# A nanobody against a Prevotellaceae winged helix-turn-helix protein

The target is a winged helix-turn-helix domain-containing protein from Prevotellaceae.

Target sequence: MTLEEKAGTLAGKVWEFLNAAGAANEKEIMKGIKVRRSTEFYLAIGWLLREGKLNIAGKDDNLTFSLK

Starting nanobody, numbered sequentially rather than by an antibody scheme: EVQLVESGGGLVQAGGSLRLFCAASGFTFSDALMAWLRQAPGKRREWVAYIMDDGYTKYADSVRDRFTISRDNAKNTVSLQMNSLKPEDTAIYFCAALTYTPGSGPDDYYVKTHWGQGTQVTVSS

Modelled complex:
């Protein structure tokens, strides 16, 4: 699996999680898609941001993610 | 296949209570995240609450302290206890499941969202 394929797969999992859960922070999303590394989480977030699919609320280290 | 069937909706006076149920089948229920969402007429579907496989719960601010989500893994059901109901709680309530299906590799699994058909809750003043 290429890094690009991995990033796209992770993005899909985050999207599915938020589609069910509505809004969540980093820890909740990582728990819900069963990933242990923040690097994997941010690969997915970067992908979804590039696609324009996320709303982000909050400040500093207290960000909440939801689908547009 | 995956089926989610909601029940327990109806008409209730403001200040009253209702309990919604969702019967689930076609997936490993104990591994799934279960959620309730709602859609009022002319509005977008909004999330209400979810409960993870380990019992972690989260609620939308608008329902915090009034609604309680719970799951019964022995019966494959998730429920939503709704207290102190207000007319603005009037909506179709949907059960949702986030399912996990193993693939061929150690990190290879599928995550998929499934929806029920909904049950109507109407709160009169």
């Amino acid at each position: 699996m290429t890094l690009e394929e991995k990033a796209g797969t992770l993005a899909g999992k985050v999207w599915e999680f938020l589609n069910a859960a509505g809004a969540a922070n980093e820890k909740e999303i990582m728990k819900g898609i069963k990933v242990r590394r923040s690097t994997e989480f941010y690969l997915a977030i970067g992908w979804l941001l590039r696609e324009g699919k996320l709303n982000i609320a909050g400040k500093d280290d207290n960000l909440t993610f939801s689908l547009k | 296949e995956v089926q989610l069937v909601e029940s327990g909706g109806g008409l209730v006076q403001a200040g009253g209570s209702l309990r919604l149920f969702c019967a689930a089948s076609g997936f490993t229920f104990s591994d799934a995240l279960m959620a309730w969402l709602r859609q009022a007429p002319g509005k977008r579907r909004e999330w209400v609450a979810y409960i993870m496989d380990d019992g972690y719960t989260k609620y939308a601010d608008s329902v915090r302290d009034r609604f309680t989500i719970s799951r019964d893994n022995a019966k494959n059901t998730v429920s939503l206890q709704m207290n102190s109901l207000k007319p603005e709680d009037t909506a179709i309530y949907f059960c949702a499941a986030l399912t996990y299906t193993p693939g061929s590799g150690p990190d290879d699994y599928y995550v998929k969202t499934h929806w029920g058909q909904g049950t109507q809750v109407t709160v009169s003043s």

All structures and changes in binding here are computed predictions, not measurements.

## M52→D

Swapping in M52→D is predicted to make the nanobody a stronger binder. In CDR2, the methionine lies against the target's F17, E28 and K31. Aspartate trades that packing for a salt bridge to K31, which suggests that pairing with the lysine is worth more here than nonpolar contact. This variant becomes the template, the design on which further swaps are made.

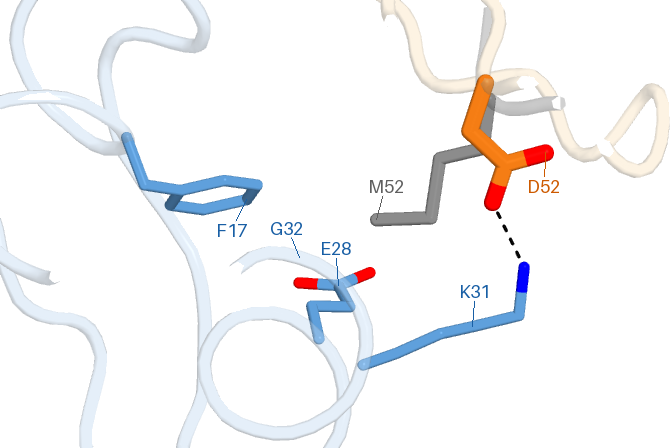
M52→D, with the old side chain gray, the new one orange, and target residues F17, E28, K31 and G32 blue. Throughout, dashed lines are the polar contacts of just the one model drawn; the text follows the consensus of the predictions, so the two can differ.

## D52→Y + L98→Q

If the binder acquires D52→Y + L98→Q, the complex is expected to be far less stable. In the template, D52 pairs with target K31, while L98 in CDR3 rests against target E16, F17 and A20. The variant cannot be placed reliably. Removing the charge and putting a polar amide beside F17 could each hurt, and neither swap is kept.

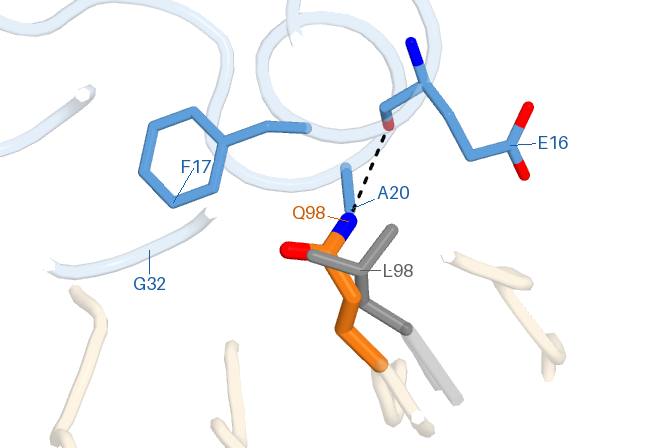
L98→Q beside target E16, F17, A20 and G32.

## Y100→F

With Y100→F in place, modelled binding is weaker than the template's. This CDR3 tyrosine hydrogen-bonds to the backbone of target G32 and leans on G32 and K34. Phenylalanine still lies against the target, at I33 and K34, but lacks the hydroxyl, a likely reason for the loss. Elsewhere, binder Y50 gains contact with target F17 and binder W115 leaves target N19. Tyrosine stays.

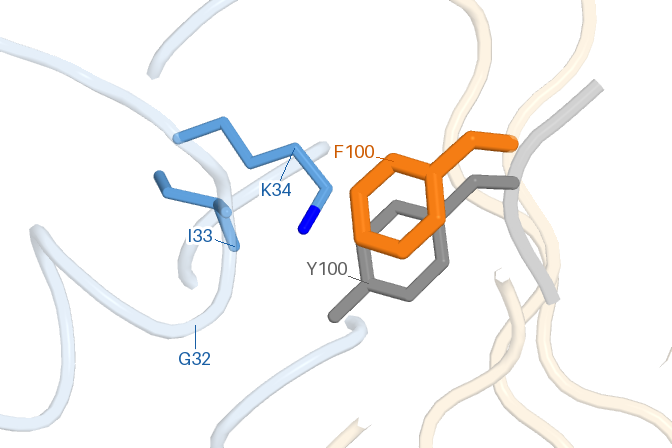
Y100→F with target G32, I33 and K34.

## A35→Y + Y109→W

A35→Y + Y109→W is predicted to reduce affinity sharply. A35 in CDR1 only grazes target A20, while Y109 in CDR3 contacts target K13 and I33 and hydrogen-bonds to the I33 backbone. Both swaps add bulk, so crowding is plausible, but without a dependable structure neither can be singled out. The template is unchanged.

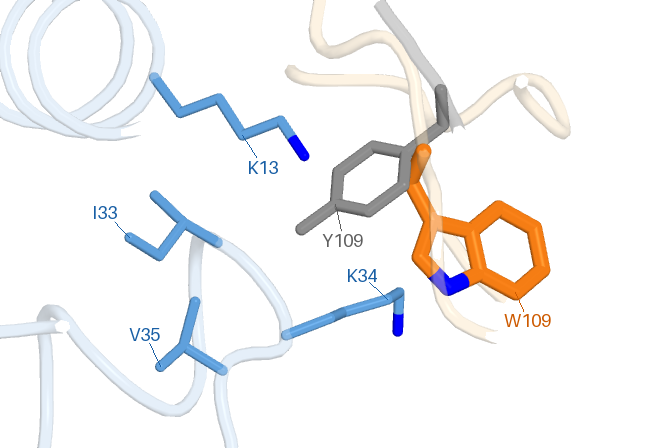
Y109→W near target K13, I33, K34 and V35.

## Y100→T

The Y100→T variant's computed affinity sinks below the template's. Threonine seems too short to reach target G32 and K34 as tyrosine does, and makes no lasting contact. The binder also loses the W47 hydrogen bond to the target's A21 backbone, L98's contact with target A20 and V111's with target E16. The swap is dropped.

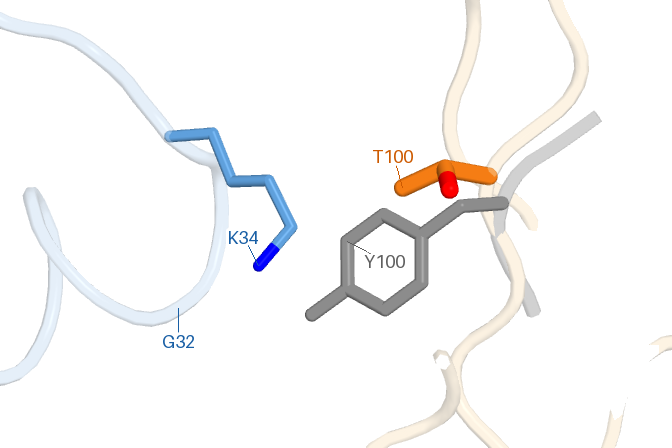
Y100→T with target G32 and K34.

## K58→S

K58→S is expected to leave the nanobody much less able to bind. This CDR2 lysine lies along target E28, forms a salt bridge with it and hydrogen-bonds to the backbone of target A23. Serine has neither the charge nor the reach, which probably explains why no convincing binding arrangement emerges. K58 is retained.

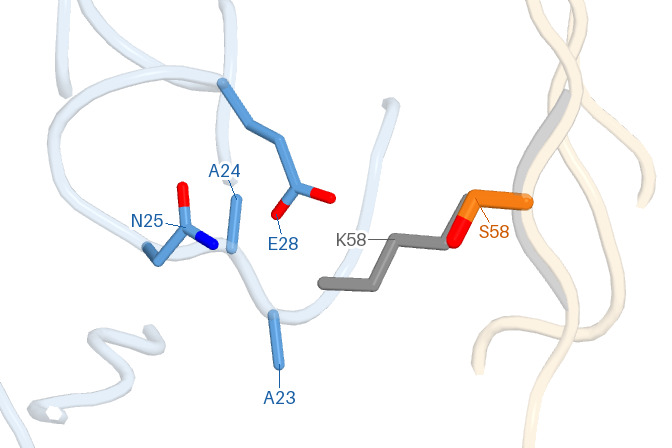
K58→S, superimposed on the template's pose, with target A23, A24, N25 and E28.

## Y100→Q

Swapping in Y100→Q gives a weaker predicted binder. Glutamine preserves the hydrogen bond to the target's G32 backbone and the contact with its K34, but no longer nestles against G32. Taken with phenylalanine and threonine, this suggests that the site favors a ring and a polar tip together. The template keeps Y100.

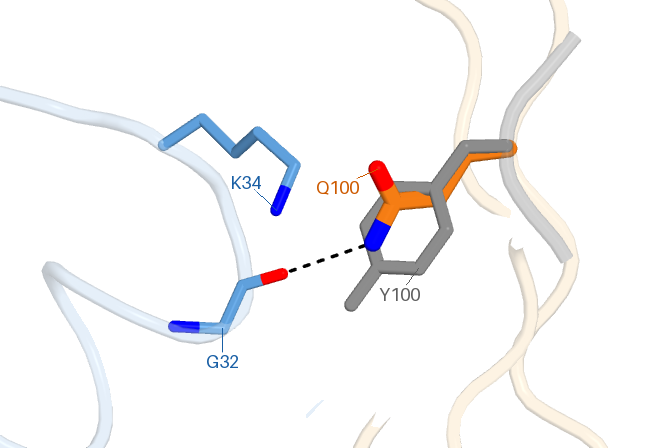
Y100→Q beside target G32 and K34.

## V111→I

Assuming the binder acquires V111→I, the modelled complex is about as stable as before. In CDR3, valine touches target K13 and E16, whereas isoleucine touches K13 and I33. Binder Y109 gains contact with target K34, but binder D53 loses its salt bridge to that lysine and binder W115 leaves target N19. The changes appear to cancel, and the template stands.

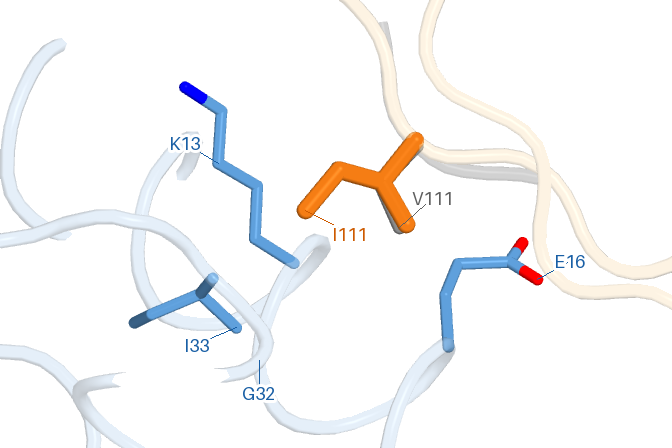
V111→I among target K13, E16, G32 and I33.

## D107→R + V111→Y

With D107→R + V111→Y, predicted binding is far weaker than the template's. D107 in CDR3 just brushes target K13, and V111 sits against target K13 and E16. Arginine could be repelled by the lysine, and tyrosine could be too broad for the valine's space, but the variant's placement is too uncertain to tell. Both are discarded.

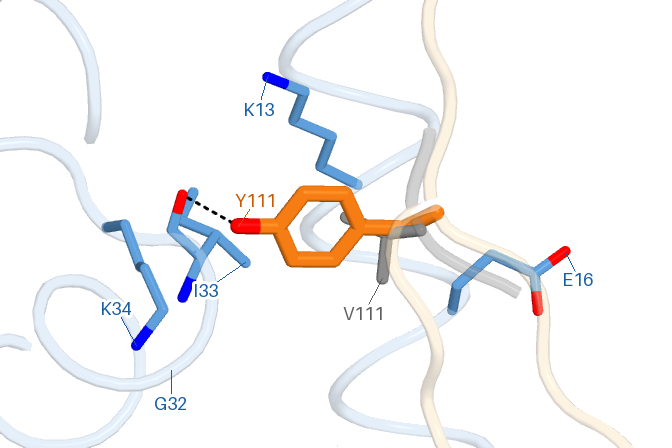
V111→Y with target K13, E16, G32, I33 and K34.

## L98→P + T113→E

The prediction for L98→P + T113→E is a large loss of affinity. L98 contacts target E16, F17 and A20. T113, also in CDR3, hydrogen-bonds to target E16 through both backbone and side chain and rests on N19 and A20 of the same helix. No trustworthy complex emerges. Proline may distort the loop, and glutamate may repel E16. Neither is carried forward.

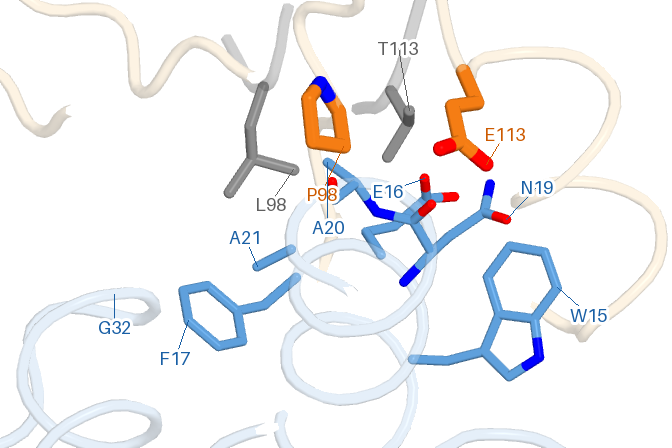
L98→P + T113→E, overlaid on the template's pose, with target residues including E16, F17, N19 and A20.

## Y50→L

The Y50→L variant's predicted affinity falls below the template's. Leucine in this CDR2 position still touches target A21, as tyrosine does. The losses lie elsewhere: binder W47's hydrogen bond to the A21 backbone, binder Y56's contact with target E28 and binder Y109's with target K13. The ring may therefore help seat the wider interface, and it stays.

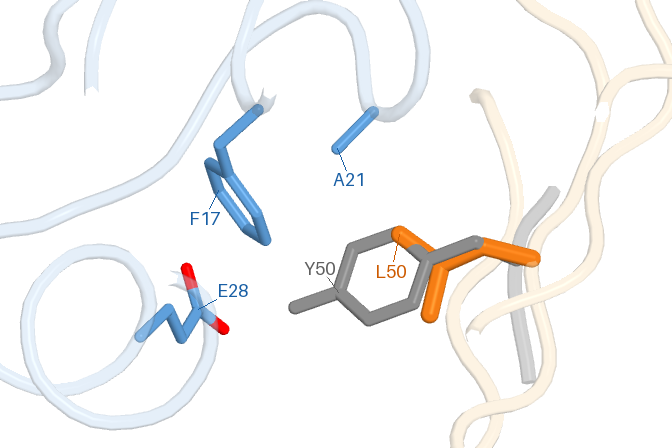
Y50→L near target F17, A21 and E28.

## V111→M

V111→M is expected to leave the nanobody better able to bind. Methionine keeps valine's contacts with target K13 and E16 and extends to target F17 and I33. A long, flexible, unbranched chain seems to fit where isoleucine brought no gain. That apparently outweighs losing the binder's D53 salt bridge to target K34, Y109's packing against target I33 and T113's against target A20. This variant becomes the template.

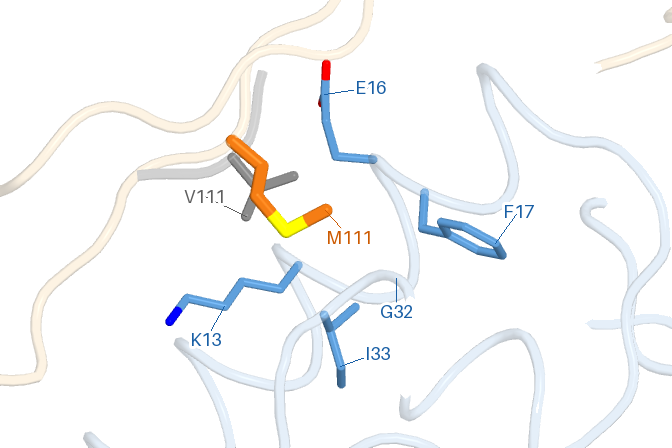
V111→M among target K13, E16, F17, G32 and I33.

## L33→Y + Y100→W

Swapping in L33→Y + Y100→W is predicted to make a weaker binder. At position 33 in CDR1, tyrosine keeps leucine's contact with target F17 and adds target G32. Tryptophan at 100 still covers target G32 and K34 but loses the hydrogen bond to the G32 backbone. That echoes Y100→F, although the two swaps' effects cannot be separated. The template stands.

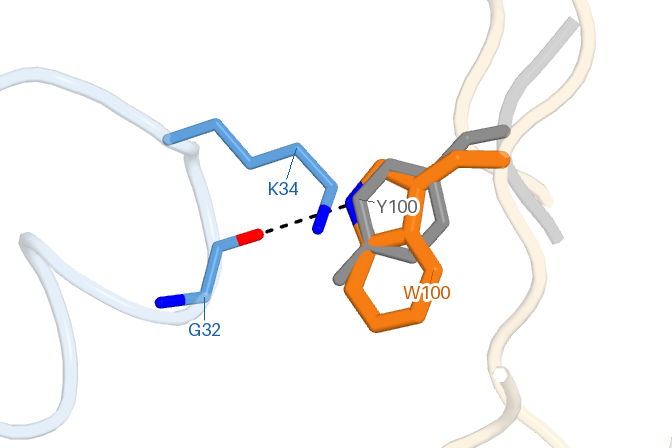
Y100→W beside target G32 and K34.

## P106→T + Y109→H

Once the binder acquires P106→T + Y109→H, the complex is predicted to be more stable. In CDR3, P106 has no persistent partner, whereas threonine reaches target M1. In the current template, Y109 offers only a backbone hydrogen bond to target K13. Histidine keeps it, settles against target K13 and K34, and hydrogen-bonds to the target's I33 backbone. Either a freer loop or the smaller polar ring could be responsible, and both swaps enter the template.

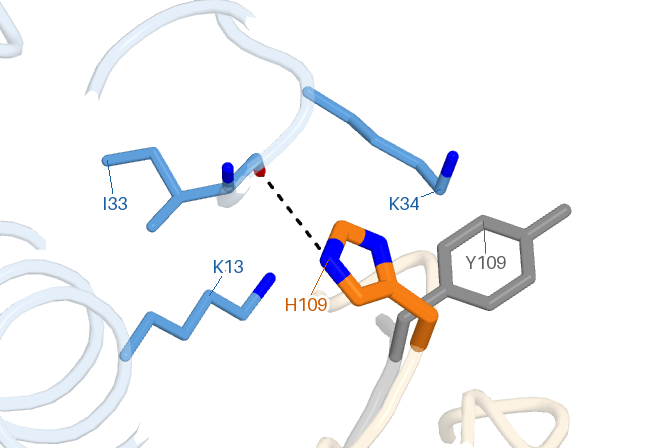
Y109→H with target K13, I33 and K34.

## Y50→Q

With Y50→Q in place, computed binding is far weaker than the template's. Tyrosine lies against target A21, and the glutamine variant has no reliable bound arrangement. That modest contact hardly explains so large a loss, but together with the leucine result it suggests a need for a broad, largely nonpolar side chain. Y50 is kept.

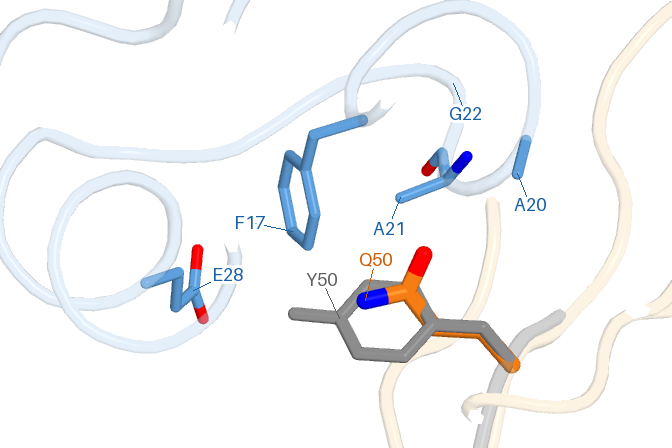
Y50→Q, superimposed on the template's pose, with target F17, A20, A21, G22 and E28.

## A32→S

A32→S is predicted to be roughly neutral for affinity. Neither alanine nor serine at this CDR1 position stays in contact with the target, so the added hydroxyl presumably has nothing to engage. The template keeps alanine.

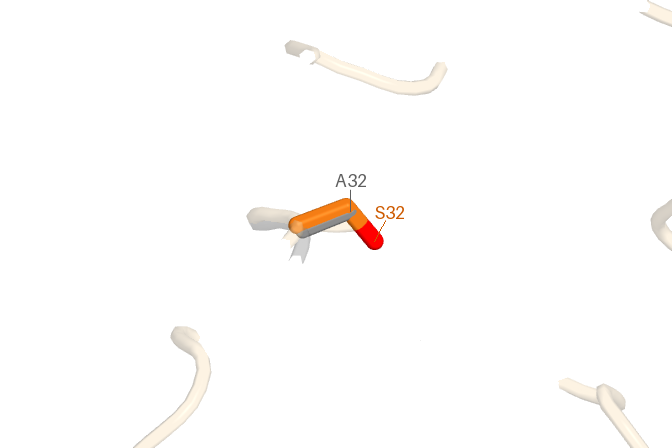
A32→S on the binder, with no target residue near enough to draw.

## D52→M

The D52→M variant's modelled affinity drops below the template's. Restoring methionine recovers packing against target F17 and K31 but removes the salt bridge to K31, and binder D54 no longer rests against that lysine. The reversal supports a preference for negative charge here even after CDR3 has changed. D52 stays.

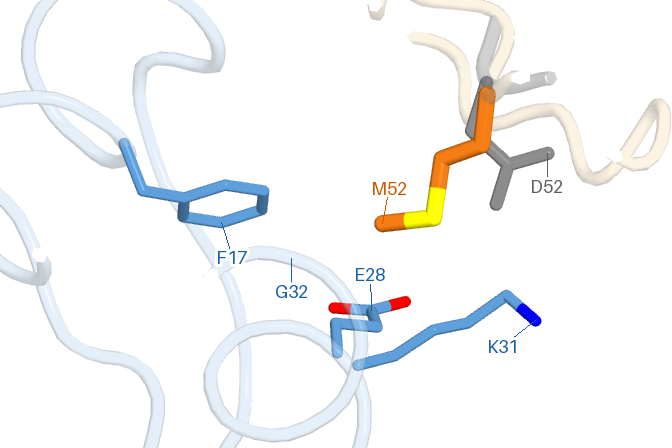
D52→M beside target F17, E28, K31 and G32.

## M111→N + T113→H

M111→N + T113→H is expected to leave the nanobody far less able to bind. M111 spans target K13, E16, F17 and I33, while T113 hydrogen-bonds to that same E16. Asparagine is shorter and more polar than methionine, and histidine may not reproduce threonine's bonding geometry. With the variant's position unresolved, either could be the cause. Both are dropped.

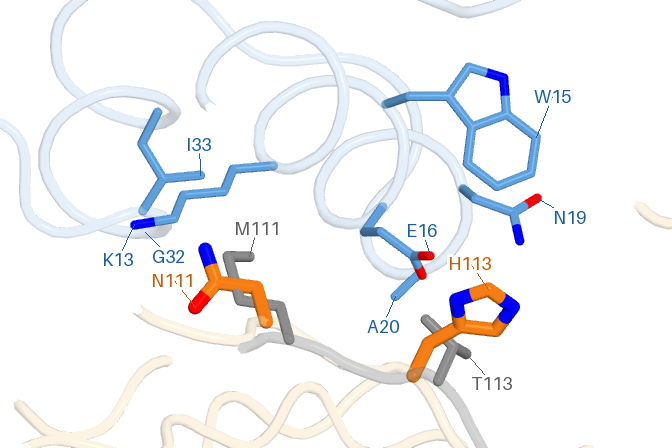
M111→N + T113→H with target residues including K13, E16, N19 and I33.

## T106→K + M111→V

Swapping in T106→K + M111→V yields a weaker predicted binder. Lysine loses threonine's contact with target M1, and valine touches only target K13, giving up E16, F17 and I33. Binder D53 regains its salt bridge to target K34, while binder D54 loses its packing against target K31. The result agrees with the earlier preference for methionine, though lysine may contribute too. The template is unchanged.

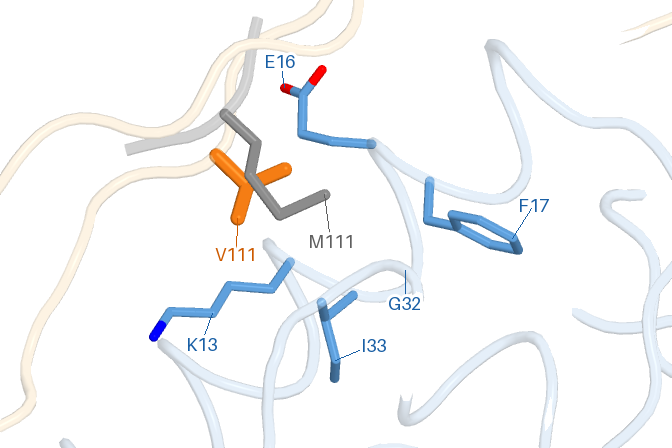
M111→V among target K13, E16, F17, G32 and I33.

## M52→D + P106→T + Y109→H + V111→M

The best design overall carries these four swaps. It is predicted to bind far better than the starting nanobody, and its interface is modelled with confidence.

Final sequence: EVQLVESGGGLVQAGGSLRLFCAASGFTFSDALMAWLRQAPGKRREWVAYIDDDGYTKYADSVRDRFTISRDNAKNTVSLQMNSLKPEDTAIYFCAALTYTPGSGTDDHYMKTHWGQGTQVTVSS

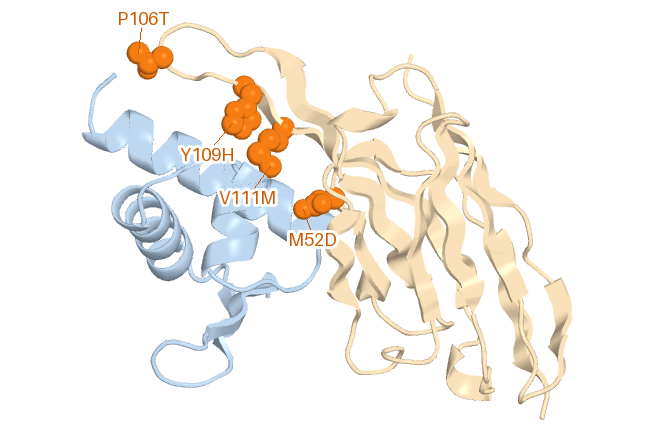
The whole final complex, with the target pale blue, the binder pale orange and side chains that differ from the start as orange spheres.

## What this target wants from a binder

In CDR2, the predictions favor complementary charges. Binder D52 and D54 pair with target K31, and binder K58 pairs with target E28, which also takes a hydrogen bond from binder Y56. Nearby, the binder's aromatic Y50 and framework W47 cover target A21.

Around target F17, they favor nonpolar side chains: binder L33, L98 and a flexible methionine at 111, although only position 111 was varied alone. Binder T113 adds hydrogen bonds to target E16.

Along target G32 to K34, they favor rings that can hydrogen-bond to the backbone, with tyrosine at binder position 100 and histidine at 109, the latter supported only together with T106. Binder D107 and D108 pair with target K13 in the final model, though their individual worth is untested.

The predictions argue against removing the charge at binder positions 52 or 58, replacing Y50 with leucine or glutamine, or giving up either the ring or the hydroxyl of Y100. The paired swaps that disturb L98 or T113, enlarge both 35 and 109, or combine R107 with Y111 are also best avoided, though the blame within each pair remains open.